# Fitting an antibody to a charged helical surface

Charged side chains are comfortable in water, so a binder that covers them has to offer something in return. The target here, an NADH-ubiquinone oxidoreductase complex 1/LYR family protein from leotiomyceta, poses that problem with helices that mix arginines and acidic residues among aromatic and aliphatic ones. The binder is an antibody Fv.

Target sequence: MTTPQLRHQVIQIYKELLFLGREYPLGYQFFRERLHRAFASQAHVTDEAKIVDGIRRAEYVKKEIEAL

Starting design: VH: EVQLLESGGGLVQPGGSLRLSCAASGFTFSDYDMSWVRQAPGKGLEWVSSISDGGISSPYADSVKGRFTISRDNSKNTLYLQMNSLRAEDTAVYYCAREKIDEGLLGWYMDVWGQGTTVTVSS VL: QAVLTQPASLSASPGASASLTCTLRSGIDVGYYAIYWYQQKPGSPPQYLLRYFSDSNKQQGSGVPSRFSGSKDASANAGILLISGLQSEDEADYYCMINNISDDVFGGGTKLTVL

This is the structural model for those sequences.
């Protein structure tokens, strides 16, 4: 998997998390602020192994939010 | 040098109130989320509350919800914890901590800690 | 059930290694969490040591000696702090932490004694 493909996956998962945050009760605003900053910092990451780990973590968090 | 200095601890009766302060220096305070972490005598660490860098969102531990209020004044580089309806189990050293975002892992950690201020709640 | 479980105490000799475990509750998979580690010496506040997510995604805290390292034991659902070449100054309490959506959860801590 190439770096451009991985960056696309990061963008897609963060968009999905932002969308889920719109459905989330008010108490998760702190998490949404953290998500925005994490997305902004991810744009500068070039190490593909770290990008993959970030995607794994984000997909797990998405599943946790969906189970609420 | 990055420093955090807590104050406002003391002895208080159950049902009483205290306000803790944490003076920050050596960094741009308004760029960082902050937290309070407490430690009861002889016990481990317990997260109490965090507050975003702009002060607009603040999660709390279930043990303190409705009784404690975290706030900040970015113009004074100061973090606060208002503690109301204090109970014996709130007796602890209260630490102020600076939080740092863990890039790409949707994580955060306390990279700088203050020396703590002691709160004793006893009748 | 506690979210993070650490043994209350551990002893090891100077120069040896100590392996401190942080076990996640059933239903929480260690493979998807960064495990953050803190050291607290008697009479002092905690200090950040390091974070481990994977061998390719780990971070050493500022000024933390390389003899401190992190790992995971997936079969035990645990994070591990390894301290090699133990020195008397490593005698301290050690706490693990994870982020749970919007809150932070600490383990109960392990008191490491260096004999």
């Amino acid at each position: 998997m190439t770096t451009p493909q991985l960056r696309h996956q990061v963008i897609q998962i963060y968009k999905e998390l932002l969308f889920l945050g719109r459905e989330y009760p008010l108490g998760y605003q702190f998490f949404r602020e953290r998500l925005h900053r994490a997305f902004a910092s991810q744009a500068h990451v070039t190490d593909e192994a770290k990008i993959v780990d970030g995607i794994r973590r984000a997909e797990y968090v998405k599943k946790e939010i969906e189970a609420l | 040098e990055v420093q955090l200095l807590e104050s406002g601890g003391g002895l208080v009766q159950p049902g009483g109130s205290l306000r803790l302060s944490c003076a920050a220096s050596g960094f741009t305070f308004s760029d960082y989320d902050m937290s309070w972490v407490r430690q009861a005598p002889g016990k481990g660490l317990e997260w109490v509350s965090s507050i975003s860098d702009g002060g607009i969102s603040s999660p709390y531990a279930d043990s303190v919800k409705g009784r404690f209020t975290i706030s900040r004044d970015n113009s004074k580089n100061t973090l606060y914890l208002q503690m109301n309806s204090l109970r014996a189990e709130d007796t602890a050293v209260y630490y102020c901590a600076r939080e740092k975002i863990d890039e790409g892992l949707l994580g955060w950690y306390m990279d700088v800690w203050g020396q703590g201020t002691t709160v004793t709640v006893s009748s | 059930q506690a979210v993070l479980t650490q043994p209350a105490s551990l002893s090891a000799s100077p120069g040896a290694s100590a392996s401190l475990t942080c076990t996640l509750r059933s239903g929480i998979d260690v493979g998807y969490y960064a495990i953050y580690w803190y050291q607290q010496k008697p009479g002092s506040p905690p200090q950040y040591l390091l974070r481990y997510f994977s061998d390719s995604n780990k971070q050493q805290g500022s000024g933390v000696p390389s003899r401190f390292s992190g790992s995971k034991d997936a079969s035990a659902n645990a994070g591990i702090l390894l301290i090699s070449g133990l020195q008397s100054e490593d005698e301290a309490d050690y706490y693990c932490m994870i982020n749970n959506i919007s809150d932070d959860v600490f383990g109960g801590g392990t008191k490491l004694t260096v004999l």

Every structure and binding outcome here is a computer prediction, with nothing measured in the lab. Binder residues carry the label VH or VL, and unlabelled residues belong to the target. Numbering is sequential along each chain rather than following an antibody scheme. Each mutant is built from, and compared with, the working design, meaning the best one so far.

## The light chain loops and CDR-H3

VL S54N alters a CDR-L2 serine that hydrogen bonds to the target's D53. Predicted binding is essentially unchanged, and the serine stays. Asparagine makes the same bond, which suggests that either small polar group can serve.

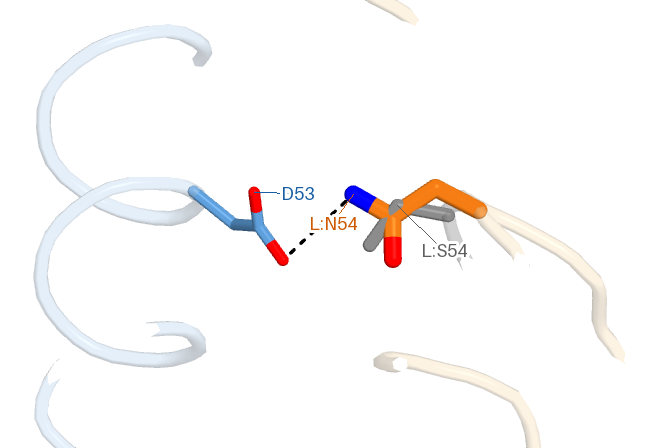
VL S54N beside target D53, with the old side chain in gray, the new one in orange and the target in blue. These views use one predicted model apiece and draw its polar contacts as dashes; the description keeps to bonds found in a majority of the models.

The next mutant combines VH L106I, VL I28W and VL S102L. VH L106 rests against L35, A38, A58 and V61, while VL I28 only grazes Y60 and VL S102 brushes G27 and F30. The combination outperforms in silico and becomes the working design.

VL L102 now lies against G27 and F31, and neighbouring VL I101 gains contact with E64 and I65. VL W28 remains peripheral. VH I106 loses A38 but forms a backbone hydrogen bond to R57, as VH L105 gives one up. Better nonpolar coverage by CDR-L3 is a plausible explanation, though no mutation is tested alone.

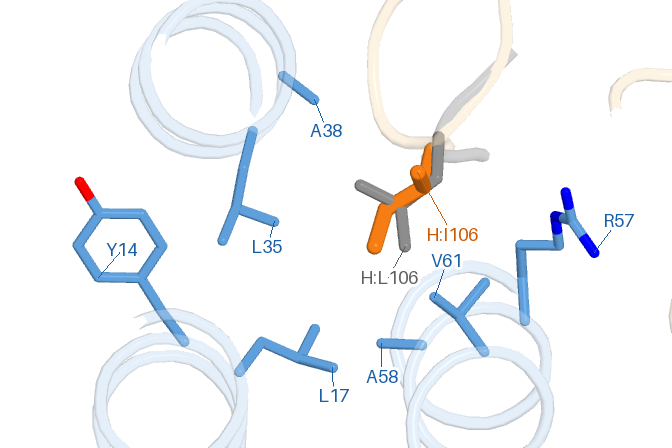
VH L106I among target Y14, L17, L35, A38, R57, A58 and V61.

## Along CDR-H3

VH E99K reverses the charge of a glutamate that forms a salt bridge with R34. Predicted binding is much weaker, and the complex can no longer be modelled with confidence. The likely cause is electrostatic: lysine removes the arginine's partner and puts another positive charge in its place.

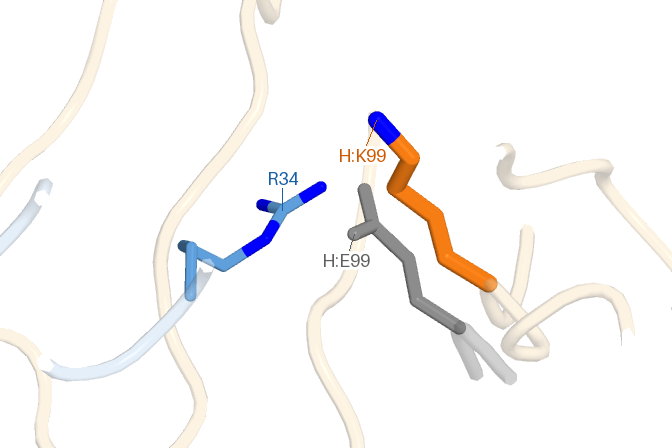
VH E99K next to target R34.

VH G104E, VH L105T and VL N99Q arrive together. In the working design, VH G104 and VL N99 make backbone hydrogen bonds with S41 and R57 respectively, and VH L105 leans on D53. This set is predicted to be very harmful, and it yields no reliable structure. Replacing glycine may restrict the loop's shape, but either of the other mutations could be responsible.

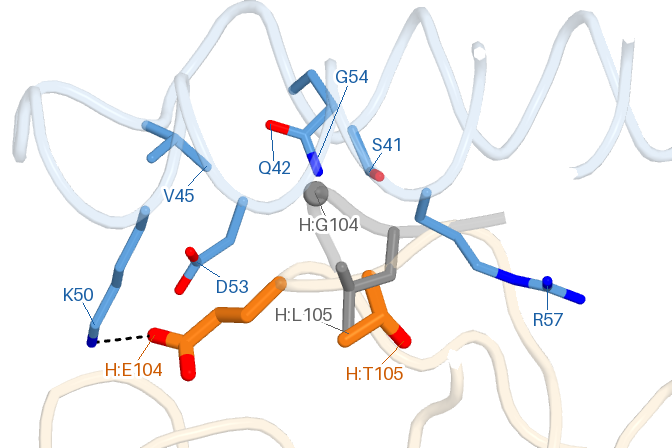
VH G104E and VH L105T with target S41, Q42, V45, K50, D53, G54 and R57.

VH L105H changes only that leucine beside D53. Predicted binding is sharply reduced, leaving the antibody's placement uncertain. A polar ring might seem a natural neighbour for aspartate, yet this position may depend on leucine's shape and nonpolar surface, which threonine would not reproduce either.

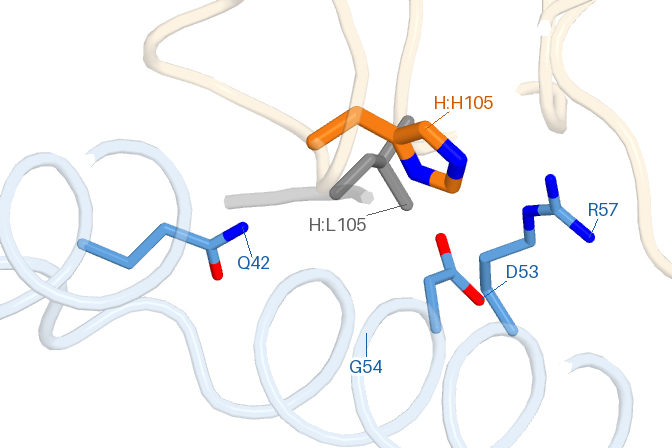
VH L105H near target Q42, D53, G54 and R57.

## CDR-H2 and its neighbours around F30 and R34

Another mutant carries VH S52D, VH I106L and VH W108F. VH S52 touches F30 and hydrogen bonds to E33, VH I106 sits against L35, A58 and V61, and VH W108 lies along R34. Together they are predicted to weaken binding.

VH D52 brings a negative charge close to E33, and the hydrogen bonds from VH S57 to E33 and VH G104 to S41 disappear. VH L106 meets L35, F39 and A58, while VH F108 still touches R34. Charge repulsion is a reasonable suspect, although the smaller aromatic ring may also cost something.

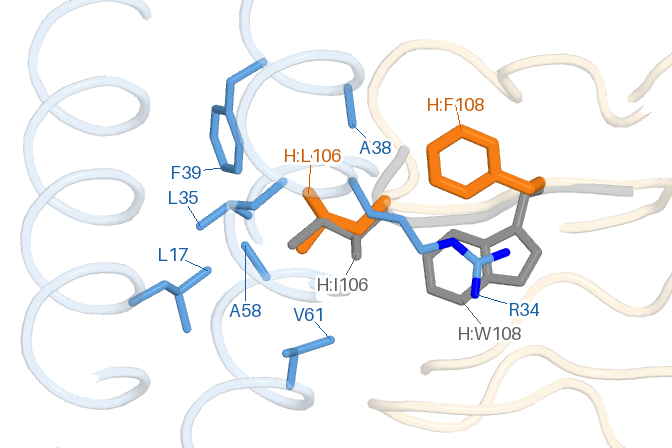
VH I106L and VH W108F with target L17, R34, L35, A38, F39, A58 and V61.

VH I51H, VH S52W and VH W108D replace an isoleucine that skims F30, the serine bonded to E33 and the tryptophan against R34. The mutant underperforms badly in silico, with no trustworthy arrangement to inspect. Tryptophan may be too large for the serine's space, and aspartate, despite complementing the charge of R34, cannot supply a broad ring face.

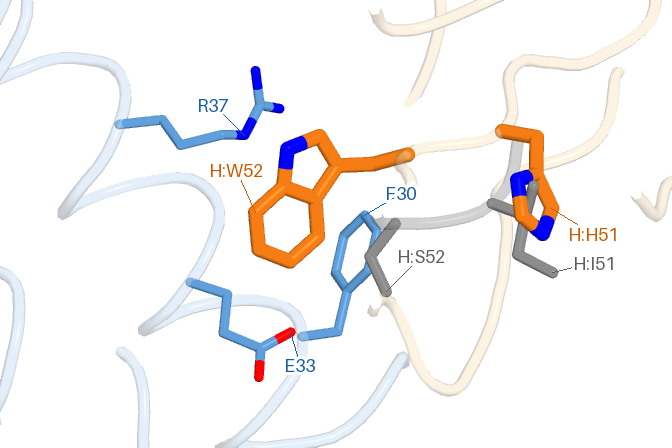
VH S52W and VH I51H beside target F30, E33 and R37.

Next come VH S50I, VH I106E and VL N100K. VH S50 contacts F30, VH I106 occupies the nonpolar patch around A58, and VL N100 only just reaches E64. Predicted binding is weaker.

VH E106 leaves the patch and makes only glancing contact with K50, G54 and R57. VH I50 still touches F30, which gains VH S58 as a neighbour, but VH S57 loses its hold on Q29 and F30. VL K100 stays marginal. The cost of burying a carboxylate among hydrocarbons probably contributes, as may the disturbance of CDR-H2.

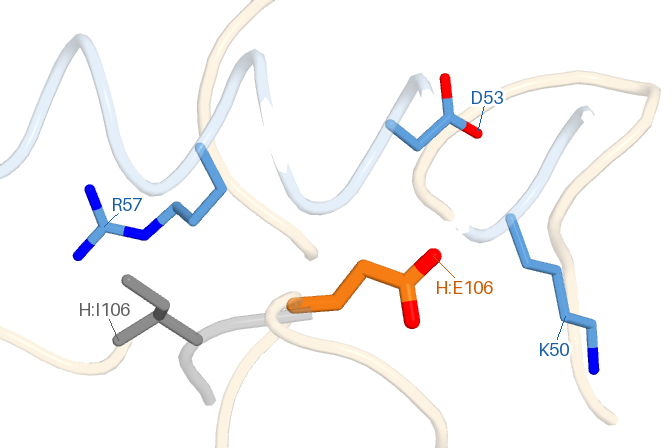
VH I106E with target K50, D53 and R57, the old binder superimposed on the new pose.

VH S50R, VL F53Y and VL N100D revisit the positions near F30 and E64 and alter a phenylalanine that rests on D53 and R57. Predicted binding is greatly reduced, and no dependable binding geometry emerges. Arginine could crowd F30, or aspartate could repel E64. The effect of the added tyrosine hydroxyl cannot be separated from theirs.

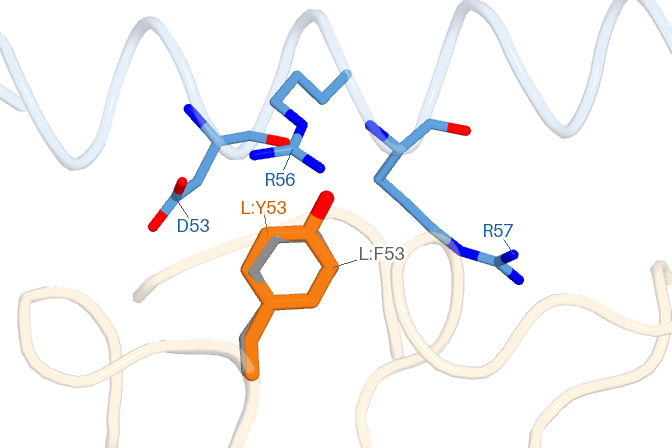
VL F53Y near target D53, R56 and R57, the mutant superimposed on the working design's pose.

## CDR-L3 and CDR-L1 along the C-terminal helix

VL I101G removes a side chain nestled among F31, E64, I65 and L68. This single mutation is predicted to weaken binding severely. The resulting structure is uncertain, but glycine would be expected to leave nonpolar surface uncovered and make the loop more flexible.

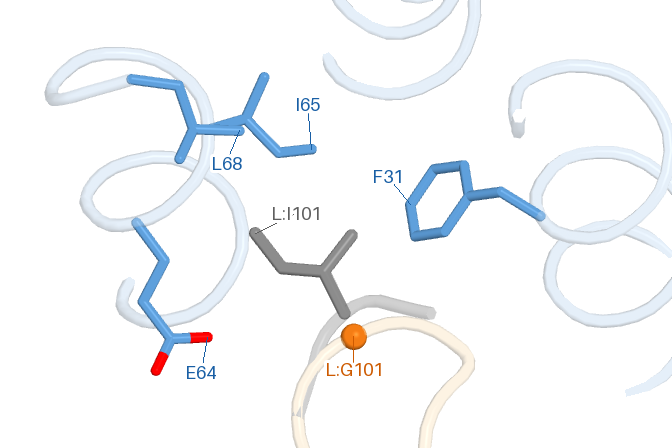
VL I101G with target F31, E64, I65 and L68, the mutant overlaid on the working design's pose.

VL Y32I exchanges a tyrosine that lies against R56 and Y60 and makes a backbone hydrogen bond with R57. Predicted binding is far weaker, with no convincing fit to the target. Hydrophobicity alone appears insufficient here: a flat ring can lie against arginine and tyrosine in a way that a short, branched chain cannot.

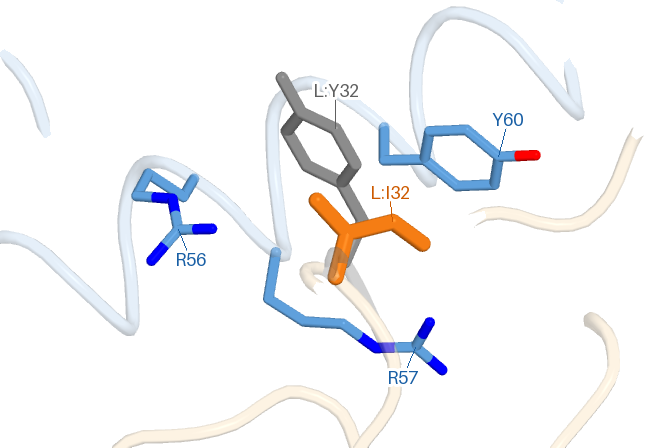
VL Y32I beside target R56, R57 and Y60.

VH W108A, VL Y33F and VL L102H span both chains. VH W108 covers R34, VL Y33 touches R57 and Y60 while hydrogen bonding to E64, and VL L102 meets G27 and F31. The trio is predicted to be harmful.

VL F33 keeps Y60 but loses R57 and, lacking a hydroxyl, the bond to E64. VL H102 merely brushes Y28 and L68, while VH A108 still reaches R34. VL G27 and VL D29 lose their backbone bonds with Y60, although VH L105 regains its own with R57. A looser light chain grip may explain the decline, alongside the missing tryptophan ring.

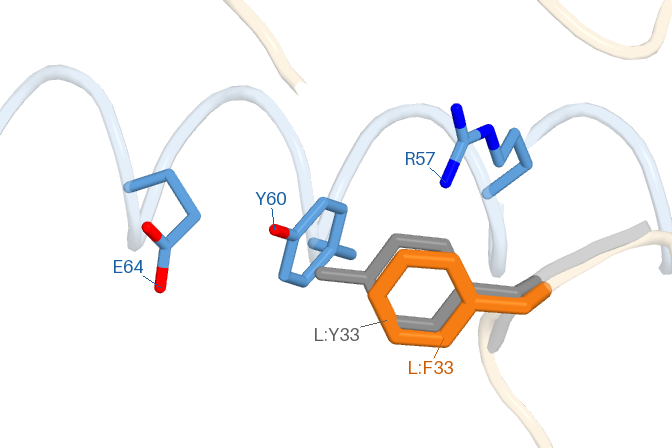
VL Y33F with target R57, Y60 and E64.

## The nonpolar patch around A58

VH I106L now appears alone, replacing the isoleucine that contacts L35, A58 and V61 and makes a backbone bond with R57. Predicted binding is much stronger, and this mutant becomes the working design.

Leucine, also the starting residue, touches A58 and V61, and the VH G104 bond to S41 is lost. These contacts do not explain the gain, though branching farther from the backbone may suit the loop better. The result suggests that the earlier mutant containing VH I106L was held back by VH S52D, VH W108F or both.

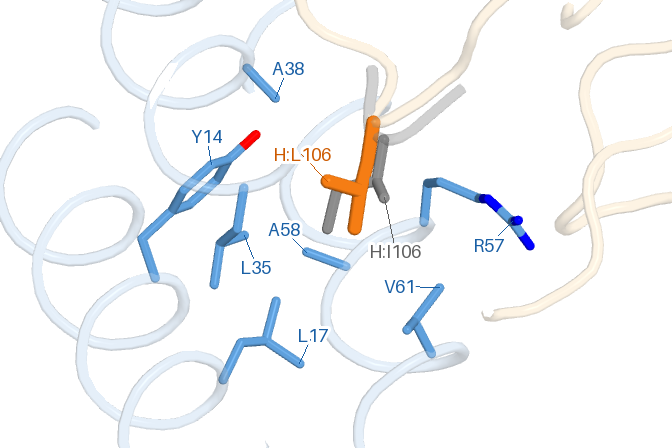
VH I106L among target Y14, L17, L35, A38, R57, A58 and V61.

## The rim of the interface

VL N57H alters an asparagine that touches K50 and D53 and hydrogen bonds to the latter. The mutant underperforms in silico, so asparagine stays. Histidine preserves all of these contacts, leaving the cause unclear, though its bulkier ring may fit less comfortably.

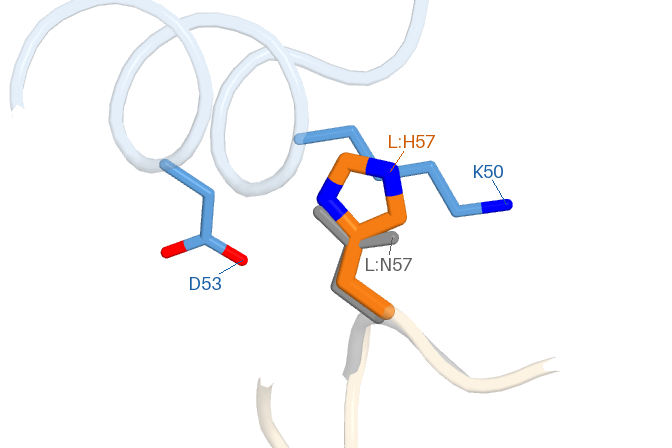
VL N57H beside target K50 and D53.

VH I101M swaps an isoleucine resting on R37 for a longer, unbranched side chain. The change is predicted to be harmless but brings no clear benefit, and it is not kept. Methionine contacts A38 and S41 instead, while VH L106 picks up Y14, so the gains and losses may roughly cancel.

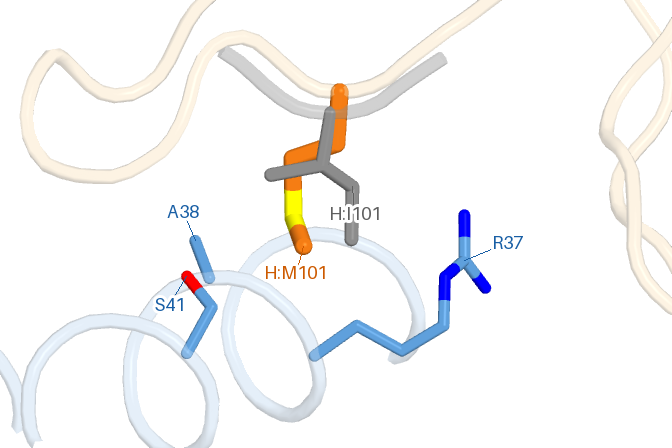
VH I101M near target R37, A38 and S41.

VH I56Q, VL W28I and VL D103E change an isoleucine against Q29, a tryptophan that grazes Y60 and an aspartate with no consistent target contact. Predicted binding is improved, and all three are carried forward.

The new residues make little direct contact: VH Q56 brushes Q29 and E33, VL I28 skims Y60, and VL E103 finds no steady partner. Elsewhere, VH D53 settles against R37, VH E103 hydrogen bonds to H44, and VH L105 recovers its backbone bond with R57. Packing is lost between VH I101 and R37, VH L106 and V61, and VL N57 and D53. The benefit may come from a small overall adjustment and cannot be assigned to one mutation.

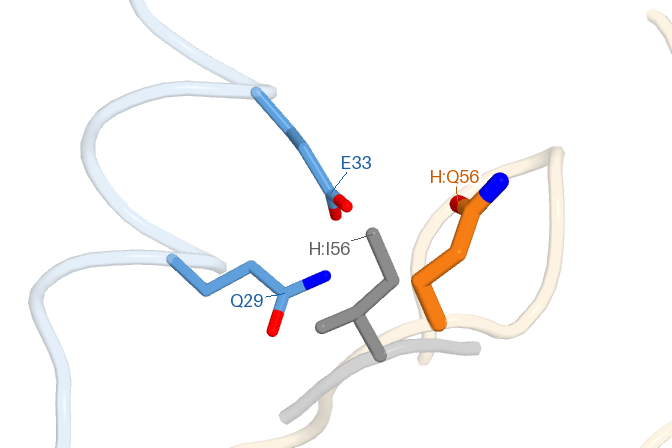
VH I56Q beside target Q29 and E33.

## The whole interface

That last mutant is the best of the series, with predicted binding far stronger than the start's. It differs from the start by VH I56Q, VL S102L and VL D103E.

Final design: VH: EVQLLESGGGLVQPGGSLRLSCAASGFTFSDYDMSWVRQAPGKGLEWVSSISDGGQSSPYADSVKGRFTISRDNSKNTLYLQMNSLRAEDTAVYYCAREKIDEGLLGWYMDVWGQGTTVTVSS VL: QAVLTQPASLSASPGASASLTCTLRSGIDVGYYAIYWYQQKPGSPPQYLLRYFSDSNKQQGSGVPSRFSGSKDASANAGILLISGLQSEDEADYYCMINNILEDVFGGGTKLTVL

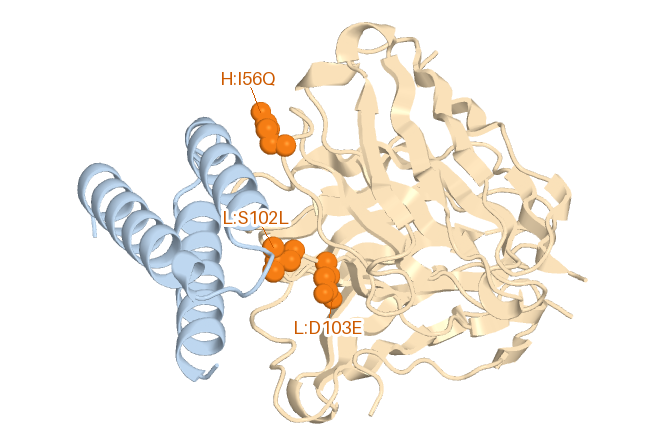
The final complex, with the target in pale blue, the binder in pale orange and side chains that differ from the start as orange spheres.

The predictions favor a binder that meets this target's arginines in two ways. Acidic side chains pair with R34 and R37, through VH E99, VH D33 and VH D53. Aromatic rings lie against R56, R57 and nearby Y60, through VL Y32, VL Y33 and VL F53, while VH W108 covers R34. Among these, single mutations directly support VH E99 and VL Y32.

Aliphatic side chains supply much of the remaining fit. The clearest preferences are for leucines at VH 105 and VH 106 and isoleucine at VL 101, with less direct support for leucine at VL 102. Small polar residues suit the surroundings of F30, E33 and D53: serines at VH 50 and VH 52, judging from combined mutations, serine or asparagine at VL 54, and asparagine at VL 57. VH 101 accepts isoleucine or methionine.

The predictions argue against a positive charge facing R34, histidine at VH 105 or VL 57, and stripping away the VL 32 ring or the VL 101 side chain. More tentatively, they discourage bulky residues beside F30 and acidic ones next to E33 or within the nonpolar patch around A58.